# Side-chain changes in a minibinder against a NifU domain protein

The target is a nitrogen-fixing NifU domain protein from Candidatus Parvarchaeota.

Target sequence: MEDDKFYELVELYRNPEHYGKLSKYNYSENGYSPSCGDKFSVYLDVENGIVKDASFDGKGCVISTVSLSKLCSFLIGKPLKEIEKMELKDVESLLGIEDISISRVKCATVGLDAVKKVYKEVKGS

Starting binder: QNRFVFESEKELLEDIKDFIFIYRNFKKKGKLKSEKAKEYLIEILKELAENFKDFKEEKLEKIIKKL

Predicted starting complex, target first:
Amino acid sequence: MEDDKFYELVELYRNPEHYGKLSKYNYSENGYSPSCGDKFSVYLDVENGIVKDASFDGKGCVISTVSLSKLCSFLIGKPLKEIEKMELKDVESLLGIEDISISRVKCATVGLDAVKKVYKEVKGS
Amino acid sequence: QNRFVFESEKELLEDIKDFIFIYRNFKKKGKLKSEKAKEYLIEILKELAENFKDFKEEKLEKIIKKL
């Protein structure tokens, strides 16, 4: 049922998947959302261009927390370079929501922006 | 679960607003067919408010009435 997606997001905030610093990672970056003072760190284990594992920690609002959790789940097993073309609409798709309000855009994209910074680091090495 | 620990009323209200935004987004899309989703939202908002001292019950009731 479509109600299940709503319940999933609420429960994901209660118990986010991929929360906590990885025991093994080679890249990390910070993410900030100025509007509500969100502060997150993202951790990636990237091997041969593939995201082997991903996690985040920190504190933030509901939107930033569920967005980070969903992004980590999406990335695991995929080429990191896929992040290069991802935009707000892709985060909306991961969440199953539309028309994220202007005040929530930074919250929704805090994880995306951090992982894009990781990709720039990987590319430059 | 302790994600509902707030240091300010502003933090509580931001979480309340985000949950309402998510609920309304799914409702607007015709994705919420039963009253169970609304009842669950209300339960969550009450739980959020219980974890912040001095948040007025009447303020929460006004928020719920707008749903």

All structures and binding outcomes described here are computed predictions rather than measurements.

## V5E + D15L + K17Q

With V5E + D15L + K17Q in place, predicted binding is about the same as for the starting design, which remains the incumbent. In the binder's first helix, Leu15 still packs against target Tyr13 but cannot hydrogen-bond to it as Asp15 does. Binder Gln17 keeps a backbone hydrogen bond to target Arg104, while Glu5 loses one to target Lys59.

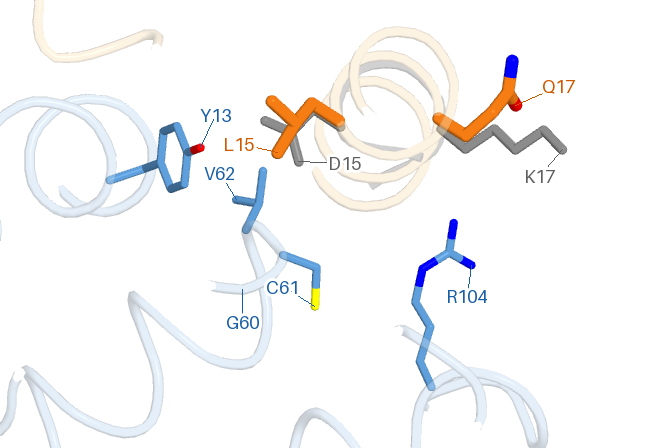
D15L and K17Q near target Tyr13, Cys61 and Arg104, with old side chains gray, new ones orange and target residues blue. Here and below, any dashes link polar atoms that lie close in one sampled model; some don't hold up in repeat predictions, and the text doesn't count them.

## I22H + K36S + E47R

On trying I22H + K36S + E47R, modelled binding drops sharply, and no reliable pose emerges. Polar histidine may suit the target's greasy Phe6 and Ile63 less than isoleucine does. In the binder's second helix, Arg47 also replaces a salt-bridge partner of target Arg14 with a like charge. Either could contribute.

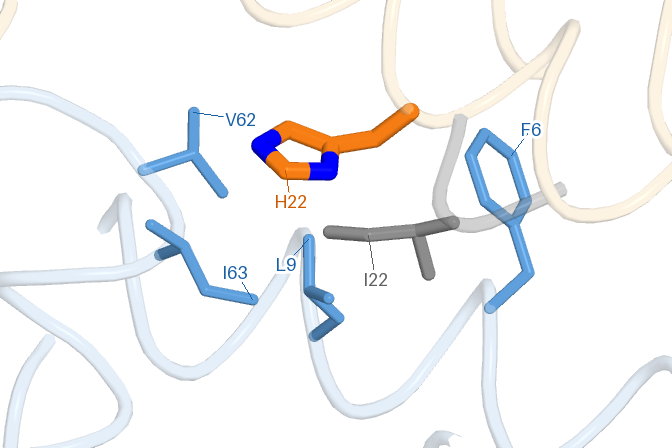
I22H with target Phe6, Leu9, Val62 and Ile63.

## E11D + F19H + E47H

The predicted outcome of E11D + F19H + E47H is a loss of affinity. Binder His19 retains target Tyr13 but gives up Val10 and Val62, suggesting that this site prefers a nonpolar residue. The shorter Asp11 and His47 also forfeit the binder's salt bridges to target Lys59 and Arg14.

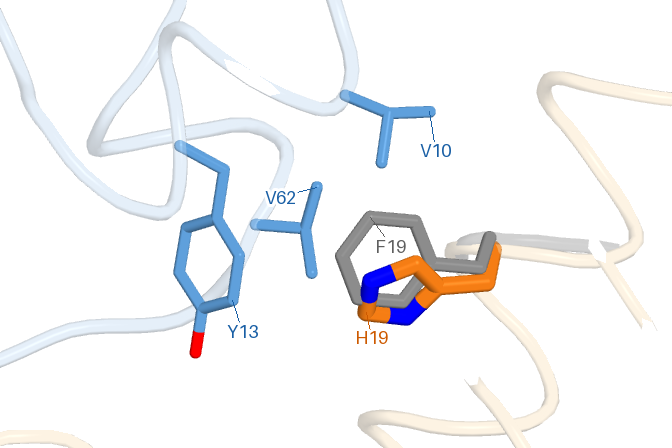
F19H with target Val10, Tyr13 and Val62.

## N25S + K36E + Y40F

For the N25S + K36E + Y40F variant, binding probably persists unchanged. Binder Phe40 lacks the hydroxyl that bonds to target Glu11, but its ring lies against Phe6, Tyr7 and Val10. Binder Ser25 keeps target Ile97 and releases Glu98. The lost hydrogen bonds appear dispensable here.

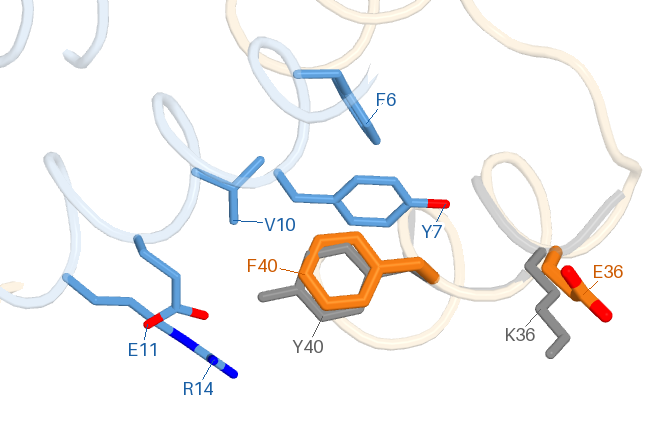
Y40F and K36E with target Phe6, Tyr7, Val10 and Glu11.

## K33E + S34N + I44P

Predicted affinity following K33E + S34N + I44P turns out much lower. The binder loop at positions 33 and 34 loses its hydrogen bonds to target Asp3, and Pro44 trades target Val10 for Arg14. The previous candidate tolerates losing those bonds, so proline distorting the second helix is a plausible cause, as is placing Glu33 near the target's acidic Asp3.

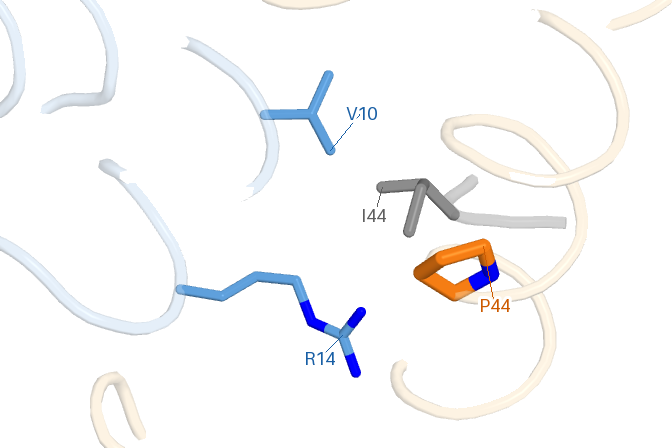
I44P with target Val10 and Arg14.

## F4Y + K10L + K31M

With F4Y + K10L + K31M in place, computed binding roughly matches the incumbent's. Binder Met31 preserves contact with target Glu2 and a bond to Asp3 that uses only backbone atoms. Binder Tyr4 keeps target Tyr13 but leaves Arg14, and position 10 has no stable partner before or after.

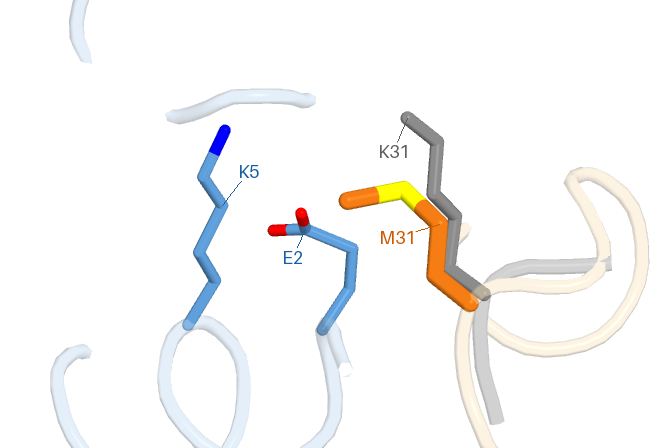
K31M with target Glu2 and Lys5.

## Q1L + I22V + Y40K

On trying Q1L + I22V + Y40K, modelled binding holds steady. Binder Val22 stays nonpolar, keeping target Phe6 and exchanging Ile63 for Ile97. Binder Lys40 packs against target Phe6, Tyr7 and Val10, presumably through its hydrocarbon stem, despite the like charge of target Arg14 nearby.

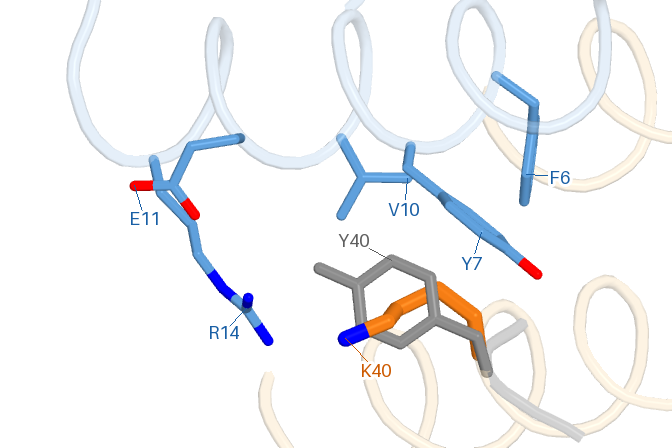
Y40K with target Phe6, Tyr7, Val10 and Arg14.

## R3W + D18E + L32Y

The predicted outcome of R3W + D18E + L32Y is reduced affinity. Binder Trp3 loses arginine's hydrogen bonds to target Tyr13 and Thr65, while Tyr32 keeps leucine's partners. Binder Glu18 retains aspartate's polar bonds, but its neighbours Lys17 and Ile22 lose contacts with target Arg104 and Ile63. The longer acid may disturb the local fit.

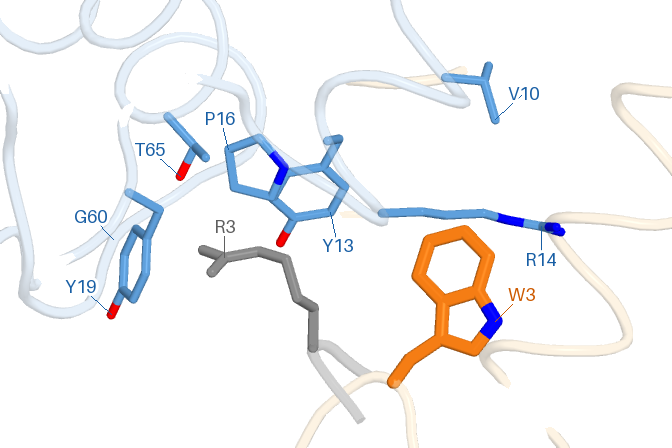
R3W with target Tyr13, Arg14, Pro16 and Thr65.

## E14R + K17N + K29S

For the E14R + K17N + K29S variant, binding probably improves, and this candidate becomes the incumbent. Binder Glu14 has no stable partner, whereas the longer arginine hydrogen-bonds to the backbone of target Cys36 and packs against Cys36 and Cys61. Binder Asn17 keeps the backbone bond to target Arg104, and Ser29 largely releases target Glu98. The arginine's new reach may help, though its effect is not isolated.

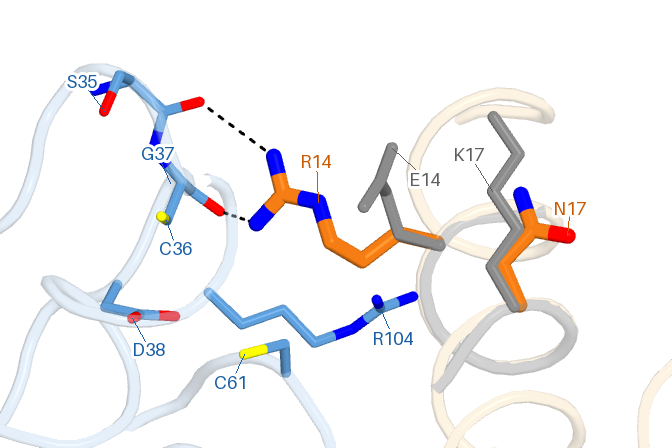
E14R and K17N with target Cys36, Cys61 and Arg104.

## N17T + F21Q + K31R

Predicted affinity following N17T + F21Q + K31R turns out lower than the new incumbent's. Binder Phe21 packs against target Ile97, Ile100 and Arg104, whereas glutamine offers only a hydrogen bond to Ser101, probably a poor exchange for nonpolar burial. Binder Thr17 also loses the bond to target Arg104, while Arg31 gains one to target Asp3.

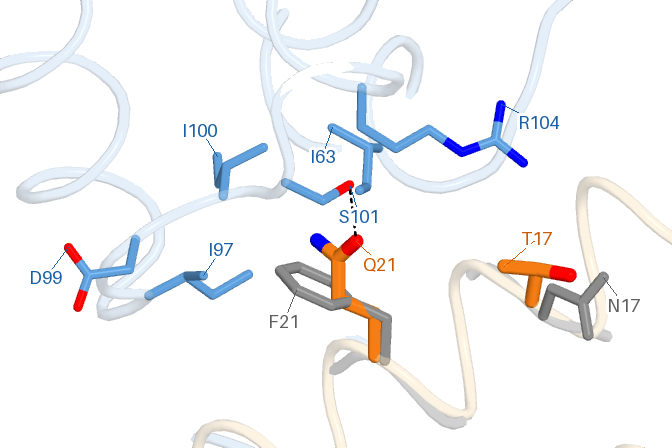
F21Q and N17T with target Ile97, Ile100, Ser101 and Arg104.

## R3H + N25D + K33R

With R3H + N25D + K33R in place, predicted binding is much like the incumbent's. Binder His3 abandons target Tyr13, Arg14, Pro16 and Thr65, suggesting that this end of the binder is not essential. Binder Asp25 adds a hydrogen bond to the backbone of target Asp99, which may compensate.

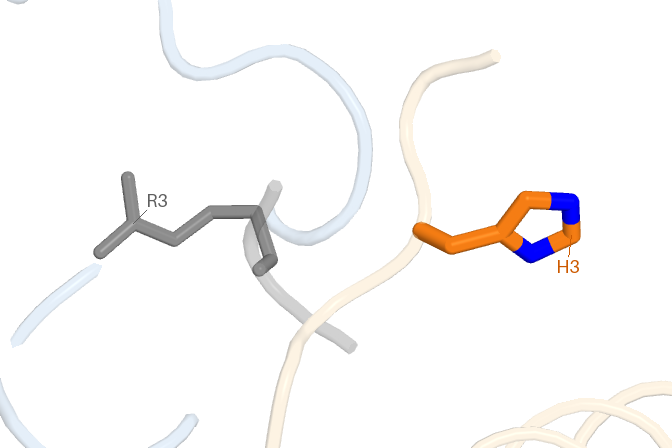
R3H, with the old binder laid onto the new pose and no target residue close enough to draw.

## E11R + F21M + F26W

On trying E11R + F21M + F26W, modelled binding drops. Binder Met21 touches target Ile63 instead of Ile97, Ile100 and Arg104, and Asp18 loses its hydrogen bonds to the target backbone. Binder Arg11 swaps target Lys59 for Asp38 as its salt-bridge partner, while Trp26 keeps most of phenylalanine's contacts. The losses around positions 18 and 21 seem the likeliest explanation.

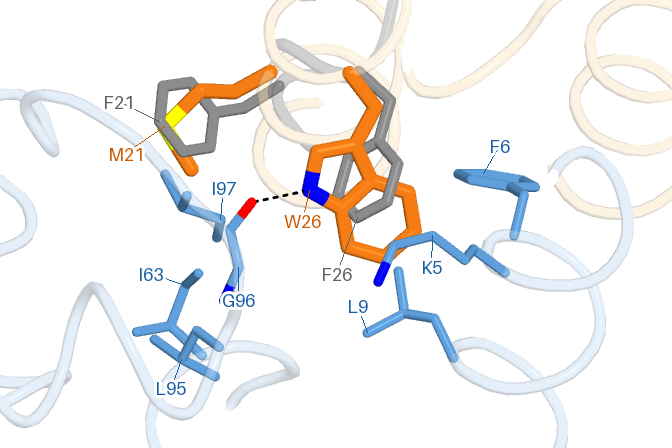
F26W and F21M with target Phe6, Leu9, Ile63 and Gly96.

## Q1R + R3Q + F21V

The predicted outcome of Q1R + R3Q + F21V is a loss of affinity. Binder Val21 only grazes target Arg104 and seems too short to cover Ile97 and Ile100. Binder Gln3 keeps only target Tyr13, but the tolerance of His3 points more toward position 21.

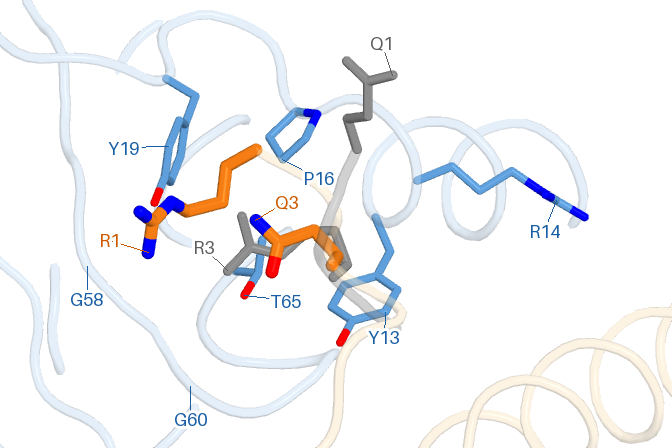
R3Q and Q1R with target Tyr13, Arg14 and Pro16.

## R3P + R14E + F19L

For the R3P + R14E + F19L variant, binding probably stays level. Binder Leu19 keeps target Tyr13 and Val62, Pro3 disengages, and Glu14 scarcely reaches target Cys36. Either the binder's Arg14 matters less than its contacts suggest, or another change offsets its removal.

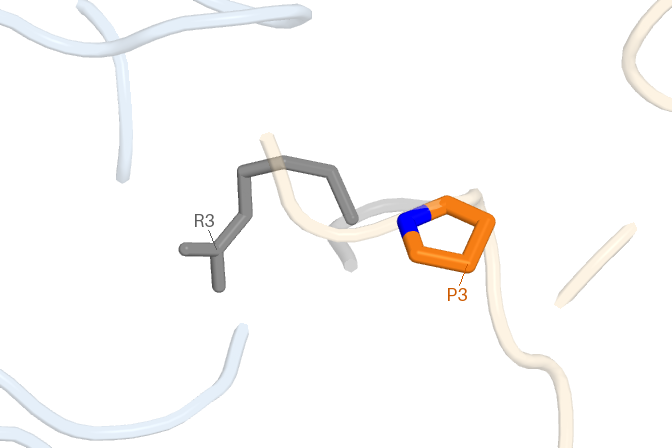
R3P, with the old binder laid onto the new pose and no target residue close enough to draw.

## N17L + F21W + F26L

Predicted affinity following N17L + F21W + F26L turns out essentially unchanged. Binder Trp21 covers target Ile97, Ile100 and Arg104 and adds Ile63 and Ser101, consistent with a preference for a large aromatic ring. The smaller Leu26 retains only target Lys5 and Phe6, and Leu17 keeps the backbone bond to target Arg104.

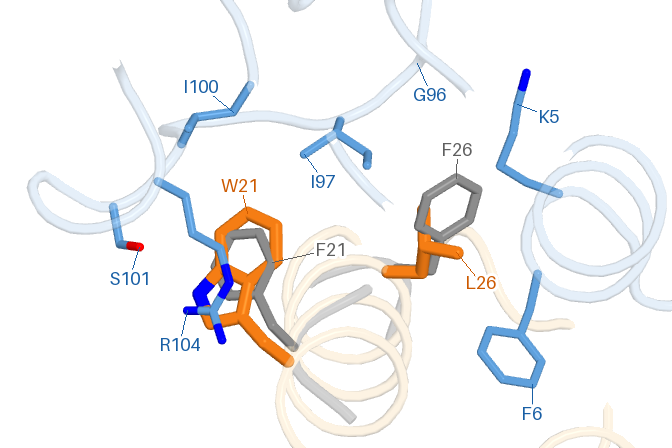
F21W and F26L with target Phe6, Ile97, Ile100 and Arg104.

## F19L + F26L + S34T

With F19L + F26L + S34T in place, predicted binding is stronger, and all three changes are kept. Binder Thr34 hydrogen-bonds to target Asp3 through both backbone and side chain, where serine makes only glancing contact. Both leucines touch fewer target residues than the phenylalanines they replace, but binder Asp15 and Leu48 now pack against target Tyr13. Each leucine also appears in a neutral candidate, so the gain could reflect threonine or the combination.

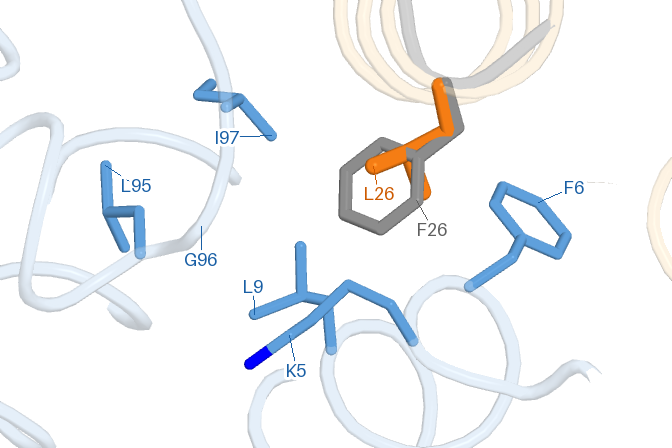
F26L with target Lys5, Phe6, Leu9 and Ile97.

## What the target wants from a binder

The best design carries E14R + K17N + K29S and F19L + F26L + S34T, and is predicted to bind far better than the starting one.

Final binder: QNRFVFESEKELLRDINDLIFIYRNLKKSGKLKTEKAKEYLIEILKELAENFKDFKEEKLEKIIKKL

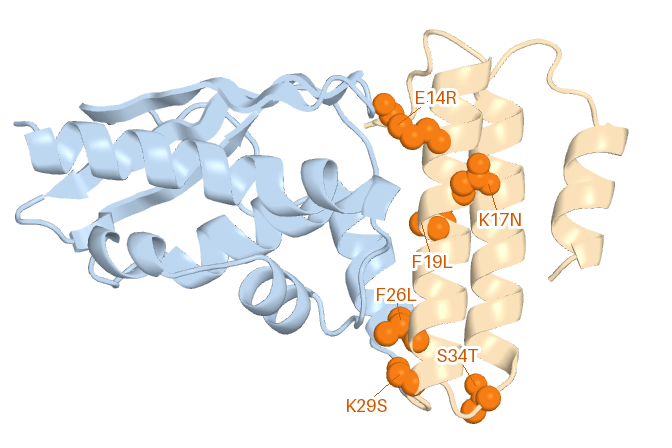
The final complex, with the target pale blue, the binder pale orange and side chains that differ from the start as orange spheres.

Because changes come in groups, preferences at single positions are inferences. The predictions favor a nonpolar binder face: leucine or phenylalanine at 19 against target Tyr13 and Val62, isoleucine or valine at 22 and leucine at 26 against target Phe6, and a large aromatic at 21 against target Ile100 and Arg104. Binder Tyr40 and Ile44 extend this face over target Val10.

Around it, the favored design has binder Asp18 bonding to target Arg104 and the backbone of Val62 and Ile63, while binder Glu11 and Glu47 pair with target Lys59 and Arg14. Binder Arg14 reaches target Cys36, and Thr34 holds target Asp3. Binder positions 25 and 40 tolerate several side chains.

The predictions argue against histidine at binder positions 19 or 22, a small, polar or flexible replacement for the ring at 21, proline within the second helix, and replacing the acids at 11, 18 and 47.